A leucine in a loop sits amid the binding site of this bacterial helix-turn-helix domain-containing protein, with three aromatic side chains of the starting antibody Fv gathered around it. The site also includes a hydrophobic stretch of strand and several aspartates and arginines.

Target sequence: MQTQRDPDYYDRLIDEKEAASYLCYSVRALQNWRVRGGGPLFIKVSGRSVRYTRRDLQQWIADKRVANTGAALS

Starting Fv: VH: QVQLQESGPGLVKPSQTLSLTCSFSGFSLSTDKMGVGWIRQPSGKGLEWLAYIFWDDTKYYNPSLKSRLTISKDTSKNQVSLKITSVTAADTAVYFCARGGGYFFRYWGQGTLVTVSS VL: DIQMTQSTSSLSASVGDRVTITCRASQRLYNMLAWYQQKPGKAVKLLIYYASILQSGVPSRFSGSGSGTDYTLTISSLQQEDFATYFCQQYKNRLLTFGQGTKLEIK

Modelled complex:
């Protein structure tokens, strides 16, 4: 496994296009989750502009990969 | 090596506009996709985040101060500026600039004292 | 707003002591917490990010732990240069907030 050499890679702010690419989901999917709930944590900037971090995306993925549907880790 | 240095007026009279400049080296906002924020500390008190600006000109302000704050950047000079309008004695503090890729700050300047006094 | 509380404002210790400094958040941070060291006349220094990851160049005697709302900074064997003020900071949201600080003084 290749080690990430950029210490800010996971914690820097990224836009929704980059977040969607990281997750291999569409931008539309992220937009729908922001309205309906159940998506990764995001940060509102102004108007409809949002930011993500890869740290939050990873945590969201980890929460969805639990051994059963009754629990998620923090 | 990443370095940041604040500069400011030292003394400002009430009701005037306080202008601060952060000059930095060892990184590029645009190339490294970084942000620069401002934090202040009144004497004997804690740290208060004021604003930050990212490489794409996205700006965030502390809501309690937003109406008085303006942050801007000059990418060609490696500078970020903060203006605070209508200052009072409550704005007396040490002002820091700091670099972050996200919402925490890896490198800070040494701070510059600004005193608001008649 | 996420309120950050460092219940101890001042702590006395001797060189060689193990010291712990605590920080409590008003809501869960998901480890999005940083620790800083502040000395008079010097730039603030990042020590720990993501609750437990040591910043490059920070001595290994510093460590961070905790989860949820409760986090700690530990100095395993206090050195003369470690007498300073320590702040926690949450970054779960864009309204960044700091703890009030814990001043570590010579006993």
């Amino acid at each position: 496994m290749q080690t990430q050499r950029d210490p800010d890679y996971y914690d820097r702010l990224i836009d929704e296009k980059e977040a969607a690419s990281y997750l291999c989901y569409s931008v539309r999917a992220l937009q729908n989750w922001r309205v309906r709930g159940g998506g990764p944590l995001f940060i509102k900037v102004s108007g409809r502009s949002v930011r993500y971090t890869r740290r939050d995306l990873q945590q969201w993925i980890a929460d969805k990969r639990v051994a059963n549907t009754g629990a998620a880790l923090s | 090596q990443v370095q940041l240095q604040e500069s400011g007026p030292g003394l400002v009279k009430p009701s005037q506009t306080l202008s601060l400049t952060c000059s930095f080296s060892g990184f590029s906002l645009s190339t490294d996709k970084m942000g620069v924020g401002w934090i202040r500390q009144p004497s004997g008190k804690g740290l208060e985040w004021l604003a930050y600006i990212f490489w794409d000109d996205t700006k965030y302000y502390n809501p309690s101060l937003k109406s008085r704050l303006t942050i801007s950047k000059d990418t060609s000079k490696n500078q970020v500026s903060l203006k605070i309008t209508s200052v009072t004695a409550a704005d007396t503090a040490v002002y820091f600039c700091a670099r972050g890729g996200g919402y925490f700050f890896r490198y800070w300047g040494q701070g510059t004292l600004v005193t608001v006094s008649s | 707003d996420i309120q950050m509380t460092q219940s101890t404002s001042s702590l006395s210790a001797s060189v060689g002591d193990r010291v712990t400094i605590t920080c409590r958040a008003s809501q869960r941070l998901y480890n999005m917490l940083a620790w800083y060291q502040q000395k008079p006349g010097k730039a603030v220094k990042l020590l720990i990010y993501y609750a437990s990851i040591l910043q490059s160049g920070v001595p290994s005697r510093f460590s961070g732990s905790g989860s949820g709302t409760d986090y700690t900074l530990t100095i395993s064997s206090l050195q003369q240069e470690d007498f300073a003020t320590y702040f926690c900071q949450q970054y779960k949201n864009r309204l960044l907030t700091f703890g009030q600080g814990t001043k570590l003084e010579i006993k």

Every structure and outcome here is computed, not measured. Numbering runs sequentially along each chain rather than following an antibody scheme. Each variant is compared with the baseline, the best design so far.

## Heavy-chain Thr58

Q: Heavy-chain Thr58 touches target Val45 and hydrogen-bonds to Arg51. What would you expect from mutating threonine 58 to tryptophan?

A: Expect roughly unchanged binding, so the baseline stays. Tryptophan covers target Leu13, Ile43 and Val45, but the hydrogen bond goes, as does some packing elsewhere. Gains and losses may cancel.

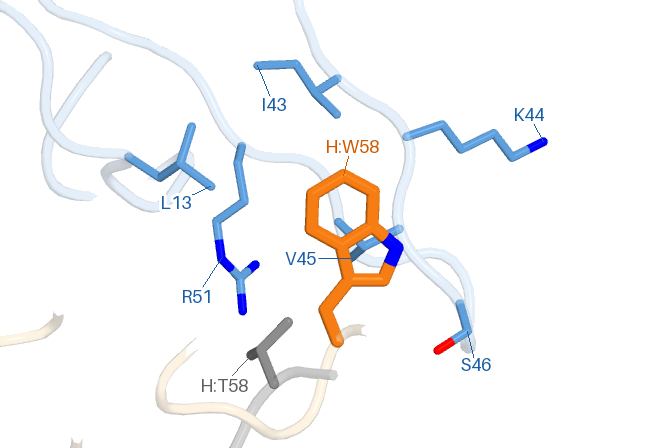
Heavy-chain threonine 58 (gray) to tryptophan (orange), with target residues including Leu13, Ile43, Val45 and Arg51 in blue. The close-ups each come from a single predicted structure, whose polar contacts are dashed; only those that persist from model to model count as bonds in the text.

## Light-chain Tyr50

Q: Light-chain Tyr50 lies against target Arg55. Is binding better after mutating tyrosine 50 to glutamine?

A: No, it is predicted to be worse. No reliable bound arrangement emerges, but a flat ring plausibly supports arginine better than a flexible amide side chain does.

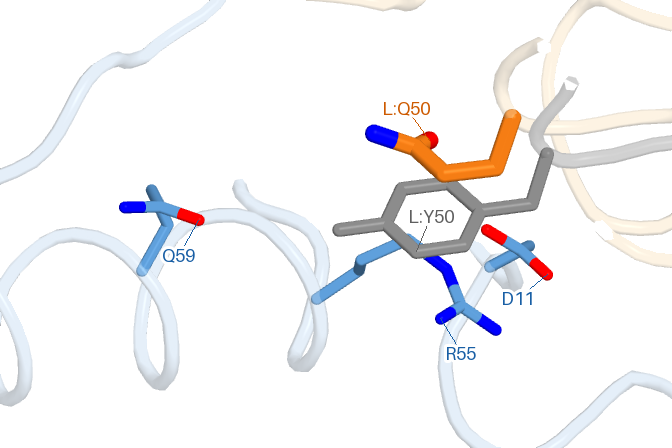
Light-chain tyrosine 50 to glutamine, with target Asp11, Arg55 and Gln59.

## Heavy-chain Asp32

Q: The backbone of heavy-chain Asp32 hydrogen-bonds to target Arg12. What is the expected outcome of mutating aspartate 32 to glycine?

A: Probably diminished binding, and the modelled complex is uncertain. Glycine could make the same backbone bond, so the cost may lie in a floppier loop.

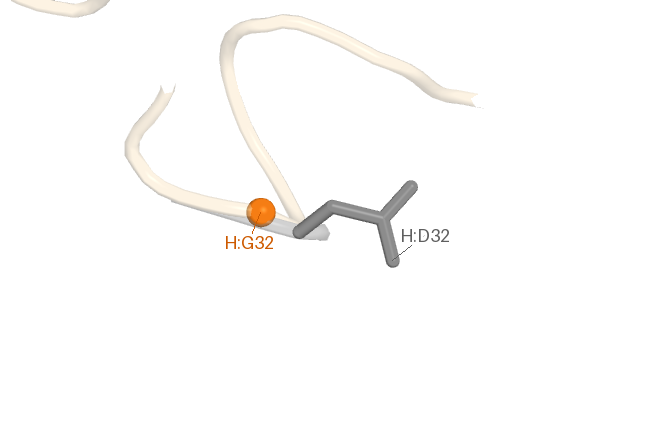
Heavy-chain aspartate 32 to glycine, with no target residue near enough to draw.

## Heavy-chain Gly102

Q: Heavy-chain Gly102 only grazes target Asp11 and Arg12. Is mutating glycine 102 to alanine likely to hurt?

A: Yes, the prediction is that it hurts, leaving no dependable structure to inspect. The loop may lack room for a methyl group, or need a backbone shape that suits glycine.

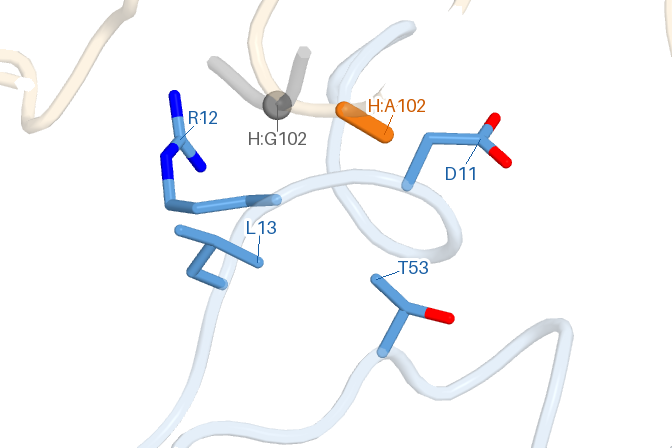
Heavy-chain glycine 102 to alanine, with target Asp11, Arg12, Leu13 and Thr53.

## Light-chain Tyr91

Q: Light-chain Tyr91 hardly reaches target Asp11. Would mutating tyrosine 91 to phenylalanine loosen the antibody's grip?

A: Yes, its predicted grip loosens, and its placement becomes uncertain. So faint a contact does not explain why removing the hydroxyl matters.

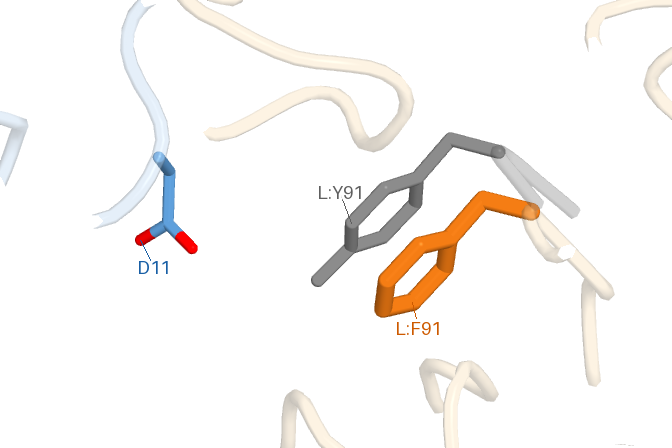
Light-chain tyrosine 91 to phenylalanine, with target Asp11.

## Heavy-chain Gly101

Q: Heavy-chain Gly101 and target Leu13 share a backbone-to-backbone hydrogen bond. What does mutating glycine 101 to aspartate do?

A: It greatly loosens the predicted interaction, and no trustworthy pose results. Such a close backbone approach probably leaves little room for a side chain, and target Asp8 may repel the added charge.

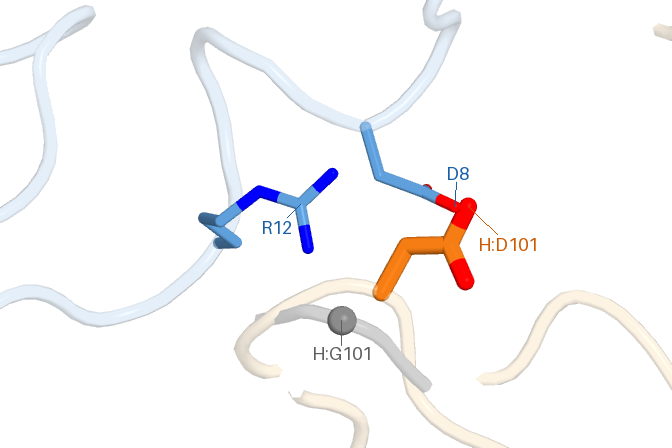
Heavy-chain glycine 101 to aspartate, overlaid on the baseline pose, with target Asp8 and Arg12.

## Heavy-chain Tyr60

Q: Heavy-chain Tyr60 rests on target Leu13 and Val45. What would you expect from mutating tyrosine 60 to asparagine?

A: Expect much stronger binding. This variant replaces the starting design as the baseline.

Asparagine hydrogen-bonds to the backbone of target Val45, suggesting that a small amide suits this strand better than a bulky ring. The light chain adjusts too: its Met32 moves from target Asp56 to Leu41, its Arg94 moves from target Ile43 to Val45, and its Ile53 reaches target Arg55. The whole antibody may be settling into a better fit.

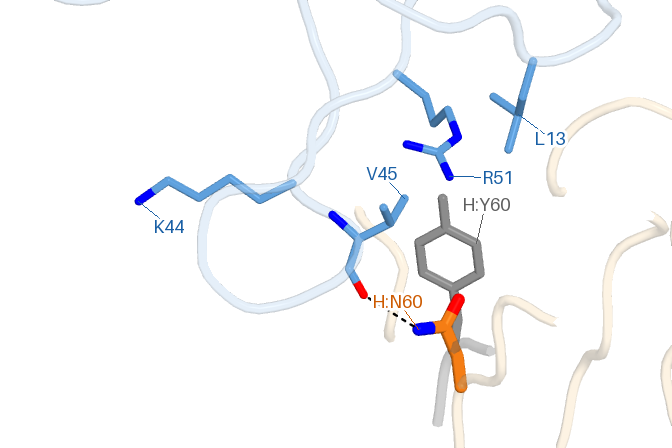
Heavy-chain tyrosine 60 to asparagine, with target Leu13, Lys44, Val45 and Arg51.

## Heavy-chain Asp56

Q: Heavy-chain Asp56 forms a salt bridge with target Arg51. Is binding better after mutating aspartate 56 to glutamate?

A: Not better; predicted binding is about the same, and aspartate stays. Glutamate keeps the bridge, so charge seems to matter more than length.

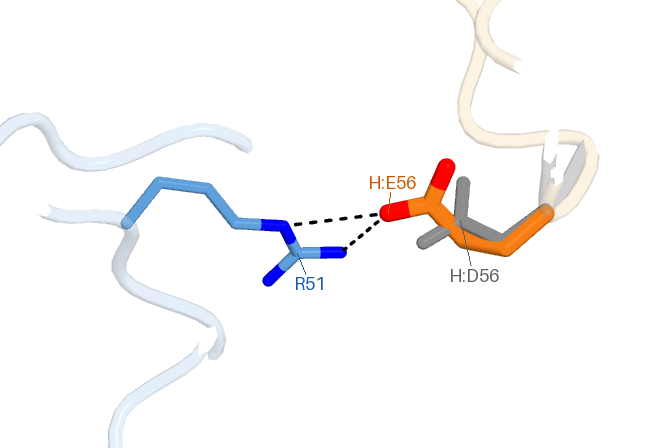
Heavy-chain aspartate 56 to glutamate, with target Arg51.

## Heavy-chain Tyr103

Q: In this baseline, heavy-chain Tyr103 contacts target Leu13, Ile43 and Val45. What is the expected outcome of mutating tyrosine 103 to leucine?

A: Improved binding is predicted, and the mutation joins the baseline. Leucine keeps the contacts with target Leu13 and Ile43 while giving up Val45. A branched, nonpolar side chain may nest more comfortably in this greasy patch, even though it covers less.

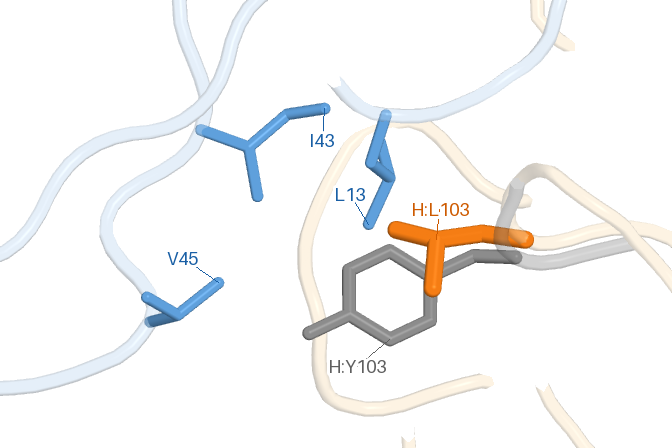
Heavy-chain tyrosine 103 to leucine, with target Leu13, Ile43 and Val45.

## Heavy-chain Met34

Q: Heavy-chain Met34 leans on target Asp8. Is mutating methionine 34 to valine likely to hurt?

A: No, it is predicted to help, and valine is carried forward. It only brushes target Asp8 and Arg12, but neighboring heavy-chain Lys33 gains a backbone hydrogen bond to target Arg12. The shorter side chain perhaps lets the loop sit closer.

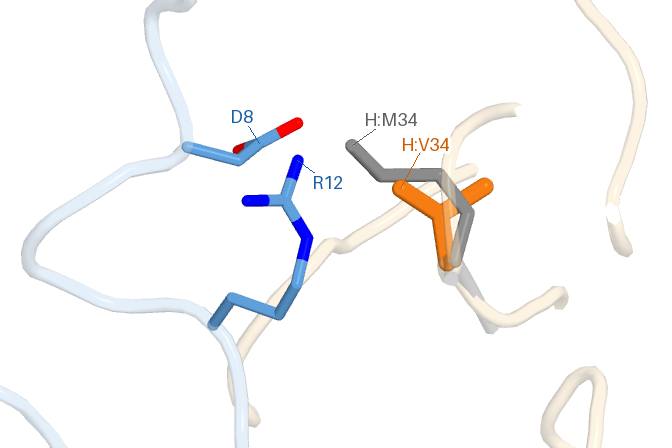
Heavy-chain methionine 34 to valine, with target Asp8 and Arg12.

## Light-chain Tyr49: glutamate

Q: Light-chain Tyr49, a framework residue, now sits against target Asp11. Would mutating tyrosine 49 to glutamate loosen the grip?

A: Yes, the computed grip loosens sharply. Glutamate forms a salt bridge with target Arg55 but also brings negative charge close to Asp11. Repulsion and the loss of the ring probably outweigh the bridge.

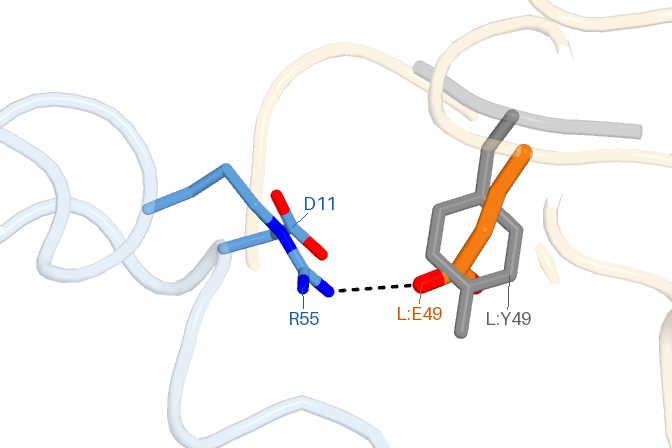
Light-chain tyrosine 49 to glutamate, with target Asp11 and Arg55.

## Heavy-chain Val34

Q: Heavy-chain Val34 makes glancing contact with target Asp8 and Arg12. What does mutating valine 34 to tryptophan do?

A: It loosens the modelled interaction. Tryptophan presses against both residues, and heavy-chain Lys33 gains a salt bridge to target Glu18. However, heavy-chain Asp32 loses its bond to target Arg12, and light-chain Ile53 leaves target Arg55. As with methionine, bulk may interfere with how the loop sits.

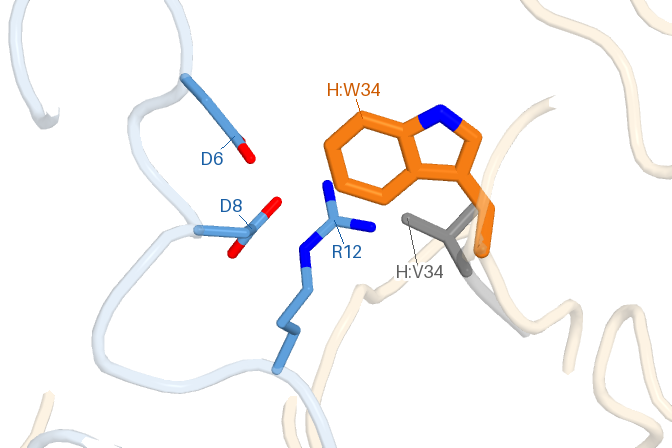
Heavy-chain valine 34 to tryptophan, with target Asp6, Asp8 and Arg12.

## Light-chain Tyr49: asparagine

Q: The baseline still has light-chain Tyr49 against target Asp11. What would you expect from mutating tyrosine 49 to asparagine?

A: Expect weaker binding. Asparagine hydrogen-bonds to target Asp11, and heavy-chain Arg106 gains packing against target Asp8. These apparently cannot replace tyrosine's broad surface.

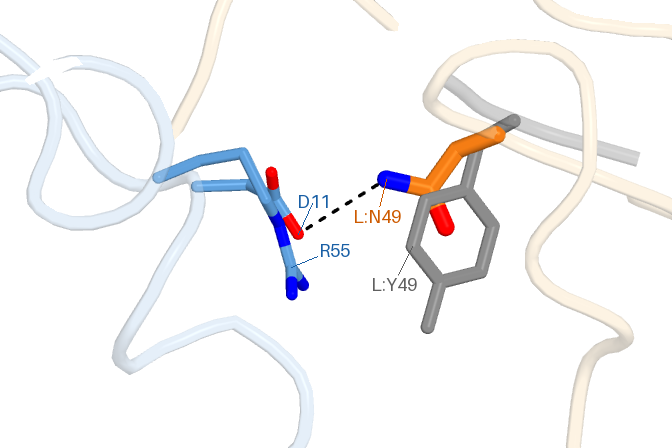
Light-chain tyrosine 49 to asparagine, with target Asp11 and Arg55.

## Heavy-chain Phe54: asparagine

Q: Heavy-chain Phe54 nestles against target Leu13. Is binding better after mutating phenylalanine 54 to asparagine?

A: No, predicted binding is worse. Asparagine scarcely reaches the leucine. Heavy-chain Val34 gains contact with target Asp8, but heavy-chain Asn60 loses its bond to target Val45, and light-chain Ile53 slips off target Arg55. The ring likely helps position its neighbors as well as covering the leucine.

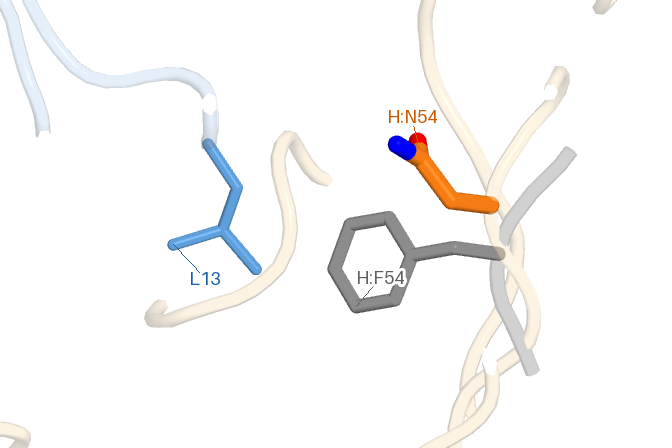
Heavy-chain phenylalanine 54 to asparagine, with target Leu13.

## Light-chain Tyr49: histidine

Q: With light-chain Tyr49 resting on target Asp11, what is the expected outcome of mutating tyrosine 49 to histidine?

A: Diminished binding is predicted. Like asparagine, histidine hydrogen-bonds to target Asp11, which again suggests that tyrosine's packing is worth more here than that polar bond.

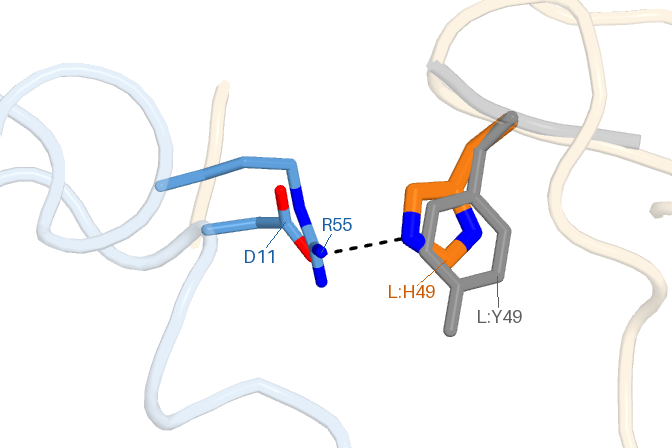
Light-chain tyrosine 49 to histidine, with target Asp11 and Arg55.

## Heavy-chain Phe54: tyrosine

Q: Heavy-chain Phe54 still meets target Leu13 in the baseline. Is mutating phenylalanine 54 to tyrosine likely to hurt?

A: Yes, it is predicted to hurt. The ring stays on the leucine, and heavy-chain Lys33 gains packing against target Arg12. But target Val45 loses both its contact with heavy-chain Thr58 and its hydrogen bond to heavy-chain Asn60. The added hydroxyl may nudge this loop off the strand.

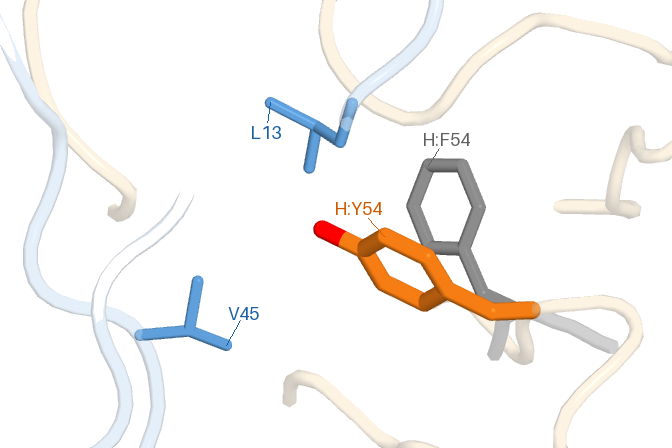
Heavy-chain phenylalanine 54 to tyrosine, with target Leu13 and Val45.

## The best design

The top-ranked design carries three heavy-chain mutations: methionine 34 to valine, tyrosine 60 to asparagine and tyrosine 103 to leucine. It is predicted to bind far better than the start, with a confidently modelled interface.

Final Fv: VH: QVQLQESGPGLVKPSQTLSLTCSFSGFSLSTDKVGVGWIRQPSGKGLEWLAYIFWDDTKNYNPSLKSRLTISKDTSKNQVSLKITSVTAADTAVYFCARGGGLFFRYWGQGTLVTVSS VL: DIQMTQSTSSLSASVGDRVTITCRASQRLYNMLAWYQQKPGKAVKLLIYYASILQSGVPSRFSGSGSGTDYTLTISSLQQEDFATYFCQQYKNRLLTFGQGTKLEIK

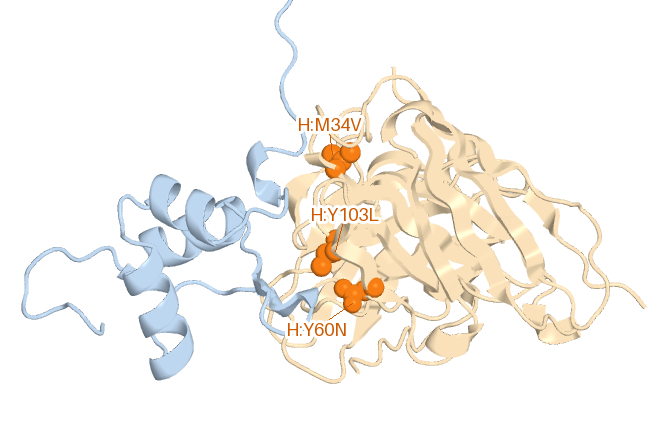
The final complex, with the target in pale blue, the antibody in pale orange and the mutated side chains as orange spheres.

## What this target wants

The predictions favor nonpolar cover for target Leu13 and Ile43, with heavy-chain Phe54 on the first and heavy-chain Leu103 on both. Nearby, they favor a small amide at heavy-chain 60 to bond to the backbone of target Val45, and accept either acid at heavy-chain 56 opposite target Arg51.

Along the target's loop, they favor close backbone contact. In the final model, heavy-chain Gly101 and Gly102 bond to target Leu13 and Asp11 respectively, and heavy-chain Asp32 and Lys33 bond to target Arg12, with compact Val34 following them in the chain. Heavy-chain Arg99 and Arg106, neither of which is varied here, pair with the loop's aspartates. Light-chain Tyr49 and Tyr50 lay their rings against target Asp11 and Arg55.

The predictions argue against adding side chains at heavy-chain 101 or 102, bulk at 34, glycine at 32 or polar groups at 54. On the light chain, they favor keeping tyrosine at 49, 50 and 91, and especially keeping negative charge away from target Asp11.